The target is a glutaredoxin domain-containing protein from Mesangiospermae.

Target sequence: MANSAFVKKTISSHSVVIFSKSYCPYCRRAKAVFKELKQVPYVVELDERDDGGNIQNALSEIVGRRTVPQVFINGKHLGGSDDTVEAYENGELAKLLGIATTEKEDL

Starting minibinder sequence: GLSEEERARRAAERAQRVIDEYRNNPGVKKSKKFRKQARDAMKEIMKQVIKRLLGEDAAGEVDDFDFDDKNLDFDDMQMMVDDVRAPR

Predicted structure:
């Protein structure tokens, strides 16, 4: 299916990619993390596309699970909502993005 | 008045019953009664998750969300139920 190619192209074409569902609270939290960092993710809203289920299936073959969100940074899988929040809180997300860390880093 | 813990527990129970009914007989999706029950259960479990993640004020926005059959994903509902039931 062409859906795997779409997923891989999307991941490689943007510094921050979130595969998401517009209603999902975990996706809202992940997006809020990037808003705090003043980053604008490229968001694929699976529930707003006719091919969303096919994309989700292709994505799950890459990441090993069907859950949303799935977040990619510079072509590499960061994880889901919990992984994104954890990376934000410990300063790793800012480092991955090449931006200034918060004052809570390493205290 | 119900405590927030009791509301969360009841929301998870209601959502789990809907999930189980669907998994035992997927043909129930054709029933308007079942679809309404499923949408209501989804809204309730979402409110509990949103309260935990984003706070009480954000949970009110769920009532404005217009769920239809394509938004009603039972795997998503199960994930929320599992999250609400999980020990901290």
């Amino acid at each position: 299916m062409a859906n795997s190619a779409f997923v891989k192209k999307t991941i490689s074409s943007h510094s921050v990619v979130i595969f998401s569902k517009s209603y999902c609270p975990y996706c809202r939290r992940a997006k809020a993390v990037f808003k705090e960092l003043k980053q604008v993710p490229y968001v694929v809203e699976l529930d707003e596309r006719d091919d969303g289920g096919n994309i989700q299936n292709a994505l799950s073959e890459i990441v090993g699970r069907r859950t949303v969100p799935q977040v990619f940074i510079n072509g590499k899988h960061l994880g889901g909502s919990d992984d994104t929040v954890e990376a934000y809180e410990n300063g790793e997300l800012a480092k991955l993005l090449g931006i200034a860390t918060t004052e809570k880093e390493d205290l | 008045g119900l405590s927030e813990e009791e509301r969360a527990r009841r929301a998870a129970e209601r959502a789990q019953r809907v999930i189980d009914e669907y998994r035992n007989n997927p043909g129930v999706k054709k029933s308007k009664k079942f679809r309404k029950q499923a949408r209501d259960a989804m809204k309730e479990i979402m409110k509990q998750v949103i309260k935990r993640l984003l706070g009480e004020d954000a949970a009110g926005e769920v009532d404005d969300f217009d769920f239809d059959d394509k938004n009603l994903d039972f795997d998503d509902m199960q994930m929320m139920v599992d999250d609400v039931r999980a020990p901290r």

Every structure and outcome here is a computed prediction, and none comes from measurement.

## Step 1: Binder positions 76 and 79

Does p.Asp76Ser with p.Met79Arg improve predicted binding?

Result: No, predicted binding is neither better nor worse, and the starting design stays. Serine gives up Asp76's salt bridge to target Lys21 and hydrogen bond to target Tyr23. Arg79 still rests against target Tyr26 and trades contact with Thr67 for a hydrogen bond to the Val68 backbone. Binder Met42 also settles against target Tyr23, so gains may offset losses.

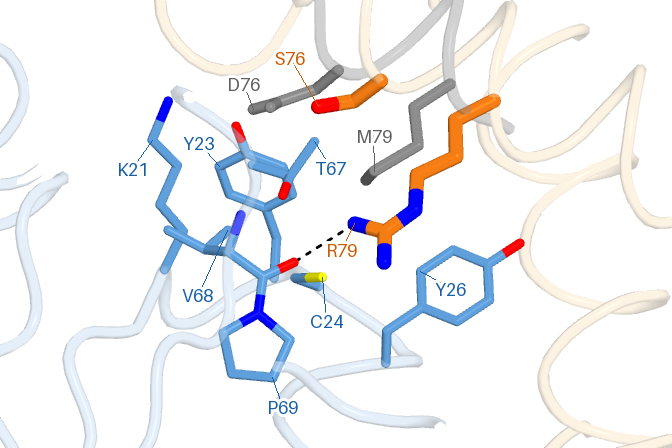
Mutations p.Met79Arg and p.Asp76Ser near target Lys21, Tyr23, Tyr26 and Val68, with old side chains gray, new ones orange and target residues blue. Only one of the repeated predictions is pictured each time, with dashes for its possible hydrogen bonds; the text goes by what most predictions agree on, which may be fewer bonds.

## Step 2: Binder positions 65 and 83

True or false: a variant with p.Phe65Met and p.Asp83Ser would outperform the best design so far.

Result: False, it is predicted to underperform. Originally, loop residue Phe65 lies against target Tyr23, while Asp83 in helix 5 packs and hydrogen-bonds with target Tyr26. The variant has no reliable docking arrangement, so its contacts are unknown. Serine may be too short to replace Asp83, but either mutation could be responsible.

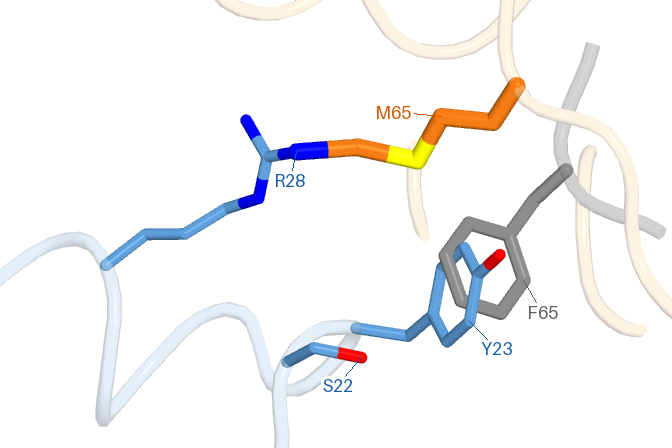
Mutation p.Phe65Met with target Ser22, Tyr23 and Arg28.

## Step 3: Binder positions 7 and 49

Following p.Arg7Ala and p.Val49Phe, how does the binder compare with the best design so far?

Result: It is predicted to bind far worse. Arg7 in helix 1 has no lasting target contact, whereas Val49 in helix 3 sits against target Pro25 and Tyr26. The variant cannot be placed with confidence. Crowding by the phenyl ring is plausible, though losing Arg7 could also affect the binder's fold.

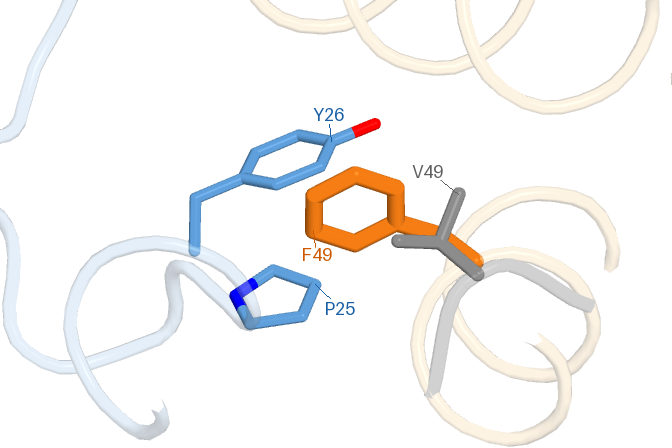
Mutation p.Val49Phe by target Pro25 and Tyr26, with the variant laid onto the earlier design's pose.

## Step 4: Binder positions 49, 58 and 71

After p.Val49Thr, p.Ala58Asp and p.Asn71Ser, does predicted binding go down?

Result: No, it stays level in the prediction, and nothing is carried forward. Threonine, shaped much like valine, keeps the packing on target Pro25 and Tyr26. Positions 58 and 71 go from faint contacts to backbone hydrogen bonds with target Arg28 and Tyr23, respectively, and Ser71 also packs there. These additions bring no net gain.

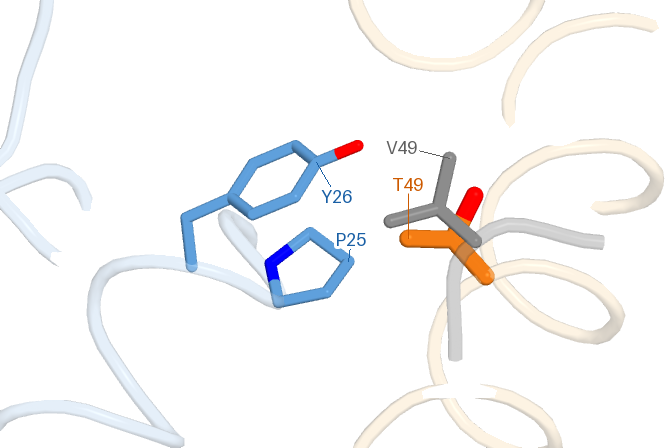
Mutation p.Val49Thr beside target Pro25 and Tyr26.

## Step 5: Binder positions 50 and 65

Claim: a variant with p.Ile50Thr and p.Phe65Ile binds about as well as the best design so far. True or false?

Result: False; it is predicted to bind far better, and both mutations are carried forward. In helix 3, Ile50 packs against target Pro25, while Thr50 only grazes Pro25 and Arg28. Ile65 takes over from phenylalanine against target Tyr23. These contacts do not explain the gain. Smaller side chains may let the binder seat more easily, but neither mutation is tested alone.

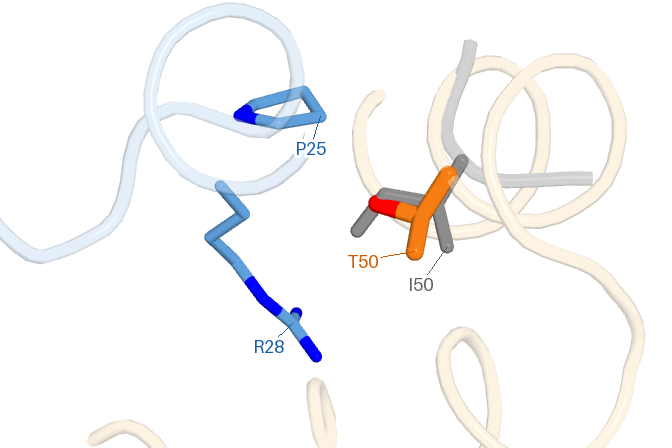
Mutation p.Ile50Thr near target Pro25 and Arg28.

## Step 6: Binder positions 53 and 80

True or false: p.Leu53Glu with p.Met80Val changes predicted binding very little.

Result: False; predicted binding deteriorates. Leu53 in helix 3 covers target Pro25, Tyr26 and Arg29, whereas glutamate offers only a salt bridge to Arg29. In helix 5, Val80 keeps methionine's contact with target Tyr26 but loses Pro25. The lost nonpolar cover probably outweighs both the salt bridge and new packing of binder Met42 on target Tyr23.

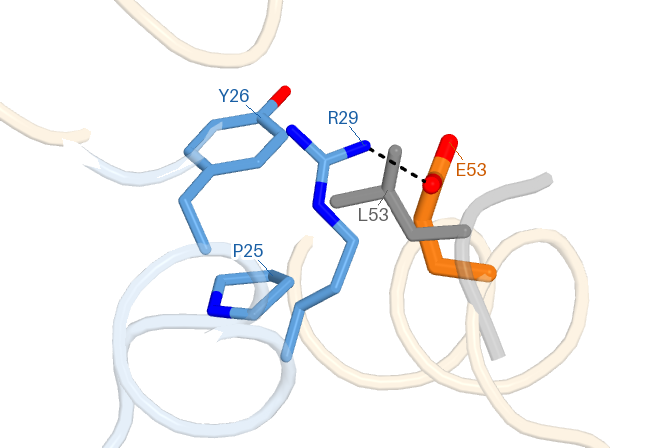
Mutation p.Leu53Glu with target Pro25, Tyr26 and Arg29.

## Step 7: Binder positions 46, 58 and 76

Is a variant with p.Met46Gln, p.Ala58Gln and p.Asp76Gly an improvement?

Result: No, a large regression is predicted. Gln46 retains methionine's packing on target Tyr23 and Pro25 and adds a hydrogen bond to the Tyr23 backbone. Gln58 packs and hydrogen-bonds with target Arg28, which alanine hardly reaches. Gly76 loses aspartate's bonds to target Lys21 and Tyr23. Glycine may also loosen helix 5, and a polar amide may suit the packed position 46 poorly.

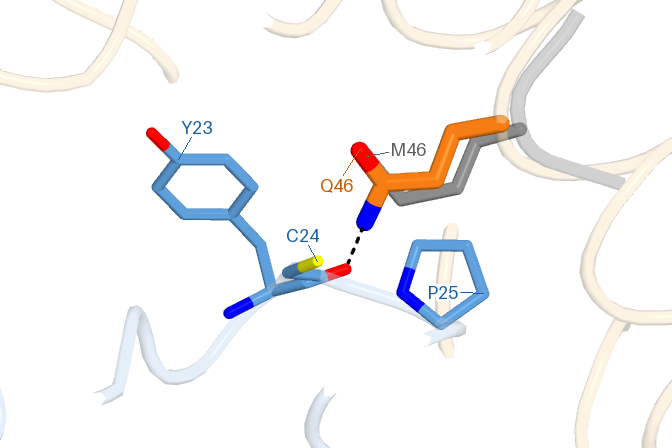
Mutation p.Met46Gln beside target Tyr23, Cys24 and Pro25.

## Step 8: Binder positions 49, 76 and 83

True or false: a variant with p.Val49Phe, p.Asp76Met and p.Asp83Asn would outperform the best design so far.

Result: False, it is predicted to fall far short. The mutations alter Val49's fit against target Pro25 and Tyr26, Asp76's bonds to target Lys21 and Tyr23, and Asp83's hydrogen bond to target Tyr26. No dependable complex emerges. Phe49 again accompanies a large loss, which suggests limited room there without isolating the cause.

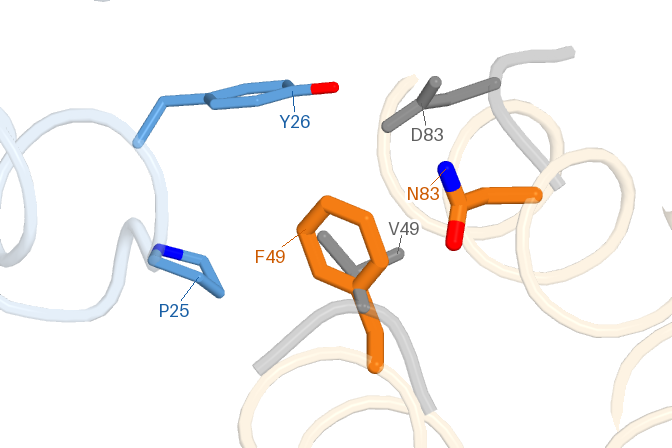
Mutations p.Val49Phe and p.Asp83Asn with target Pro25 and Tyr26.

## Step 9: Binder positions 54 and 71

Following p.Leu54Phe and p.Asn71His, how does the binder compare with the best design so far?

Result: It is predicted to bind worse. Phe54 in helix 3 keeps leucine's contacts with target Arg28 and Arg29 and also reaches Pro25. In the loop, His71 turns a slight touch on target Tyr23 into packing and a backbone hydrogen bond. Both residues gain contacts, which leaves the decline unexplained.

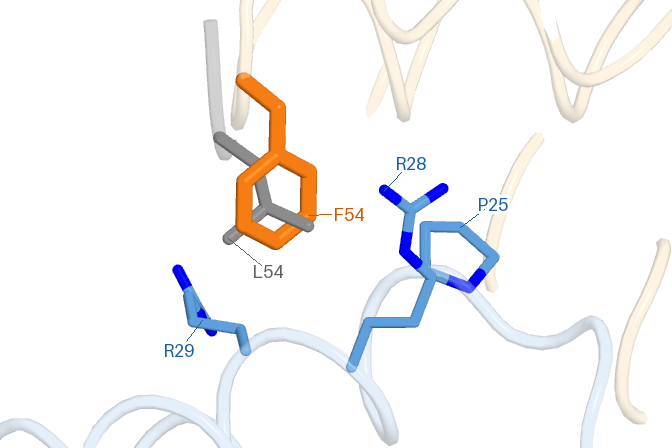
Mutation p.Leu54Phe against target Pro25, Arg28 and Arg29.

## Step 10: Binder positions 54, 71 and 76

After p.Leu54Phe, p.Asn71His and p.Asp76Met, does predicted binding go down?

Result: No, predicted binding goes up instead, and all three mutations join the best design so far. Phe54 packs as in step 9, and His71 rests on target Tyr23 without the hydrogen bond. Met76 replaces aspartate's polar bonds with packing against target Lys21, Tyr23 and Cys24, while binder Phe67 leaves Tyr23.

Only p.Asp76Met separates this variant from step 9, so it earns the credit in this background. Its flexible, nonpolar chain plausibly fits the lysine stem, tyrosine ring and cysteine without the cost of stripping water from a charge.

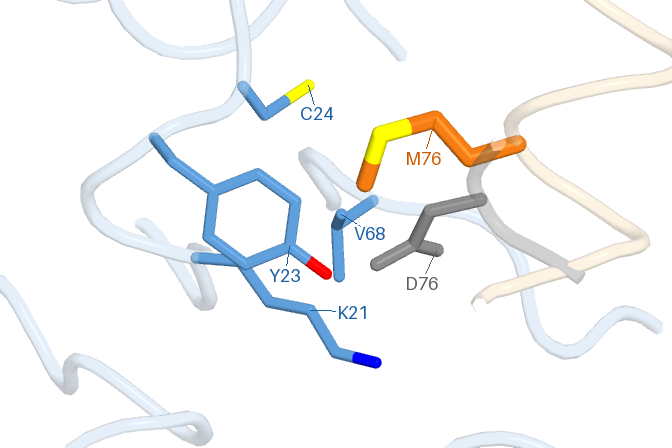
Mutation p.Asp76Met among target Lys21, Tyr23, Cys24 and Val68.

## Step 11: Binder positions 46, 53 and 54

Claim: a variant with p.Met46Phe, p.Leu53Gly and p.Phe54Glu binds about as well as the best design so far. True or false?

Result: False; it is predicted to bind far worse. All three original helix 3 residues touch target Pro25, and together they also cover Tyr23, Tyr26, Arg28 and Arg29. The variant's placement is uncertain. A rigid ring at 46 may fit badly, while glycine at 53 removes a packing side chain and may weaken the helix.

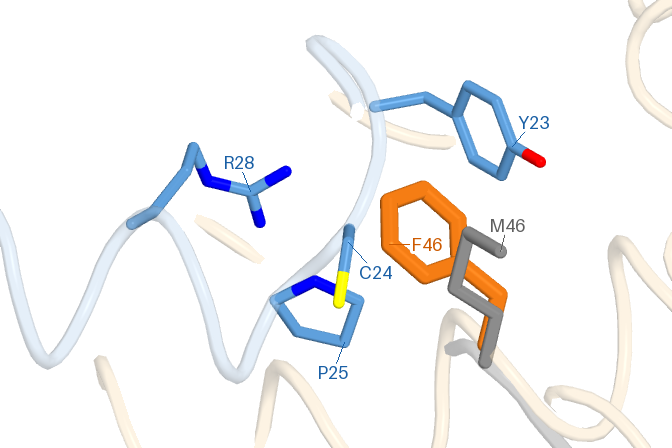
Mutation p.Met46Phe with target Tyr23, Cys24, Pro25 and Arg28.

## Step 12: Binder positions 65 and 79

True or false: p.Ile65Leu with p.Met79Pro changes predicted binding very little.

Result: False; predicted binding deteriorates sharply. Ile65, by now only brushing target Tyr23, gives way to a leucine with no stable contact. Pro79 scarcely reaches target Tyr26 and Thr67, where methionine packs. Binder Phe54 loses target Pro25, although binder Met42 gains target Tyr23. Proline lacks a backbone NH and may distort helix 5.

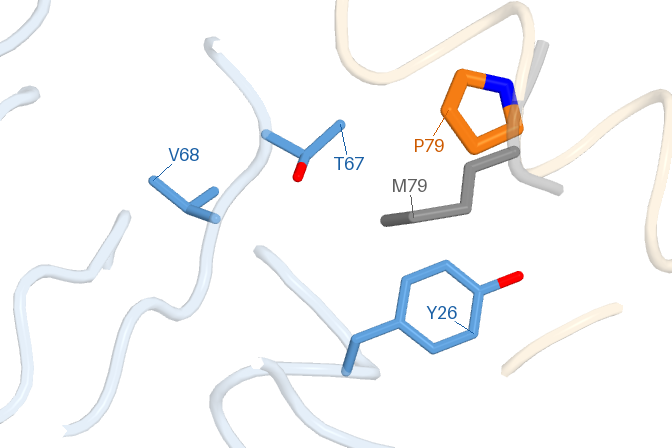
Mutation p.Met79Pro near target Tyr26, Thr67 and Val68.

## Step 13: Binder positions 42 and 71

Does p.Met42Gln with p.His71Glu improve predicted binding?

Result: No, a regression is predicted. Position 42 in helix 3 only skims target Tyr23 with either side chain. Glu71 keeps histidine's packing on that tyrosine and adds a backbone hydrogen bond, and binder Phe67 returns to it. However, the glutamate lies close to target Asp47, so charge repulsion is a plausible cost.

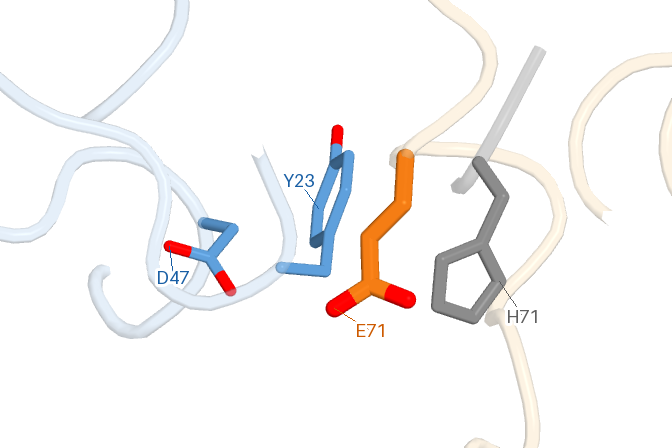
Mutation p.His71Glu with target Tyr23 and Asp47.

## Step 14: Binder positions 54 and 83

True or false: a variant with p.Phe54Trp and p.Asp83Val would outperform the best design so far.

Result: False, it is predicted to underperform by a wide margin, with no trustworthy binding geometry. Tryptophan may be too bulky for Phe54's place against target Pro25, Arg28 and Arg29. Valine's side chain cannot reproduce Asp83's hydrogen bond to target Tyr26. Either could account for the loss.

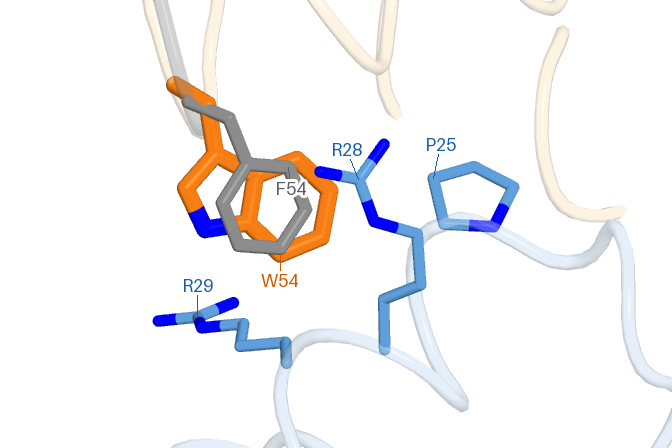
Mutation p.Phe54Trp with target Pro25, Arg28 and Arg29.

## Step 15: Binder positions 42, 46 and 54

Following p.Met42Leu, p.Met46Val and p.Phe54Asp, how does the binder compare with the best design so far?

Result: It is predicted to bind comparably, and the mutations are not kept. Leu42 firms up contact with target Tyr23, while Val46 keeps Tyr23 but loses Pro25. Asp54 merely grazes the target residues that phenylalanine covers, though its charge may suit Arg28 and Arg29.

Elsewhere, binder Phe67 and His71 gain contacts with target Tyr23, and His71 also meets target Asp47. Binder Met76 lets go of target Lys21 and Tyr23. The changes appear to balance, so a ring at 54 seems dispensable here.

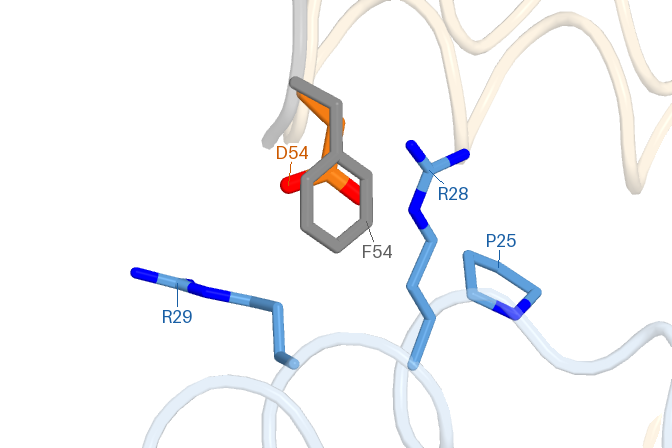
Mutation p.Phe54Asp near target Pro25, Arg28 and Arg29.

## Step 16: Binder positions 46, 50 and 73

After p.Met46Gln, p.Thr50Met and p.Asp73Glu, does predicted binding go down?

Result: Yes, predicted binding drops steeply, and no convincing pose is found. Gln46 again puts a polar group where methionine meets target Tyr23 and Pro25. Met50 adds bulk where threonine just clears that proline. Glu73 keeps the charge but lengthens the loop side chain that pairs with target Lys21. Their effects cannot be separated.

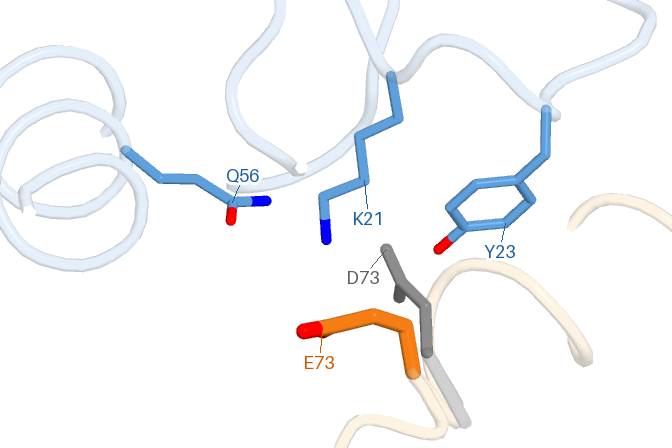
Mutation p.Asp73Glu near target Lys21, Tyr23 and Gln56, with the variant laid onto the earlier design's pose.

## Step 17: Binder positions 50, 54 and 80

Claim: a variant with p.Thr50Tyr, p.Phe54Leu and p.Met80Thr binds about as well as the best design so far. True or false?

Result: False; it is predicted to bind far worse. Tyr50 packs on target Pro25 and Arg28, which threonine only brushes, and hydrogen-bonds to the Tyr23 backbone. Binder Met42 and Phe67 also gain target Tyr23. However, Leu54 loses target Arg29, and Thr80 loses target Pro25. Bulk at 50 and shortening at 80 may cost more than the new contacts return.

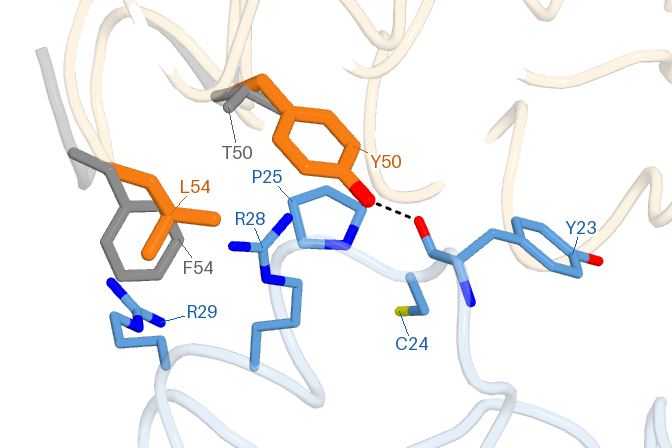
Mutations p.Phe54Leu and p.Thr50Tyr with target Tyr23, Pro25, Arg28 and Arg29.

## Step 18: Binder positions 46, 54 and 79

True or false: p.Met46Phe, p.Phe54Tyr and p.Met79Ile together change predicted binding very little.

Result: False; predicted binding deteriorates greatly, and the docking is unresolved. Phenylalanine at 46 and branched isoleucine at 79 may adapt less well than methionine to target Tyr23 and Tyr26, respectively. Tyr54 adds a hydroxyl to the ring that meets target Pro25, Arg28 and Arg29. No single mutation can be blamed.

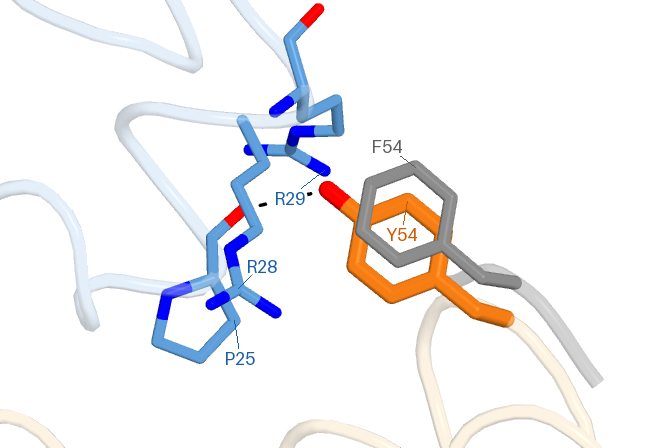
Mutation p.Phe54Tyr with target Pro25, Arg28 and Arg29.

## What the predictions favor

The best design overall comes from step 10 and carries p.Ile50Thr, p.Leu54Phe, p.Phe65Ile, p.Asn71His and p.Asp76Met. It is predicted to bind far better than the start, with a confidently modelled interface.

Final sequence: GLSEEERARRAAERAQRVIDEYRNNPGVKKSKKFRKQARDAMKEIMKQVTKRLFGEDAAGEVDDIDFDDKHLDFDMMQMMVDDVRAPR

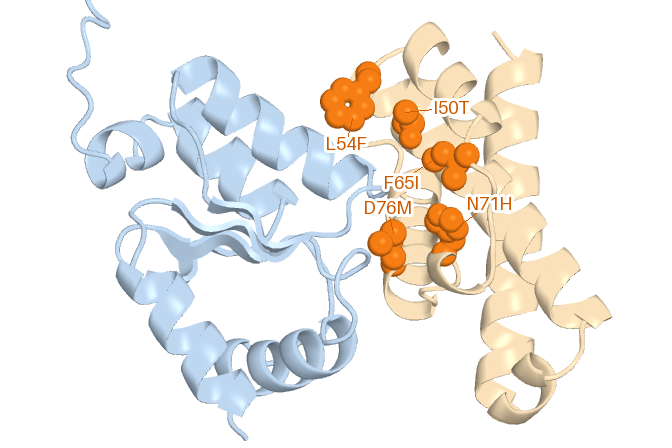
The final complex, with the target pale blue, the binder pale orange and side chains that differ from the start as orange spheres.

The predictions favor nonpolar cover over target Tyr23, Pro25 and Tyr26, supplied mainly by binder Met46, Val49 and Leu53 in helix 3 and Met76, Met79 and Met80 in helix 5. Methionine at 76 has the most direct support. Binder position 49 appears to need a compact side chain, and the smaller Thr50 and Ile65 are favored as a pair. Binder Phe54 and His71 add packing but come out ahead only alongside Met76.

Around this patch, the model places binder acids against target bases: Glu61 with Arg28, Asp73 with Lys21 and Asp75 with Arg66. Binder Asp83 hydrogen-bonds to target Tyr26, and every variant replacing it loses a reliable pose.

With the caution that mutations arrive in groups, the predictions disfavor these binder changes: aromatic rings at 46, 49 or 50, glutamine at 46, glutamate at 53, shorter side chains at 80, glycine or proline in the contacting helices, and a negative charge at 71 near target Asp47. They favor a close nonpolar fit, and extra hydrogen bonds or salt bridges do not reliably make up for losing it.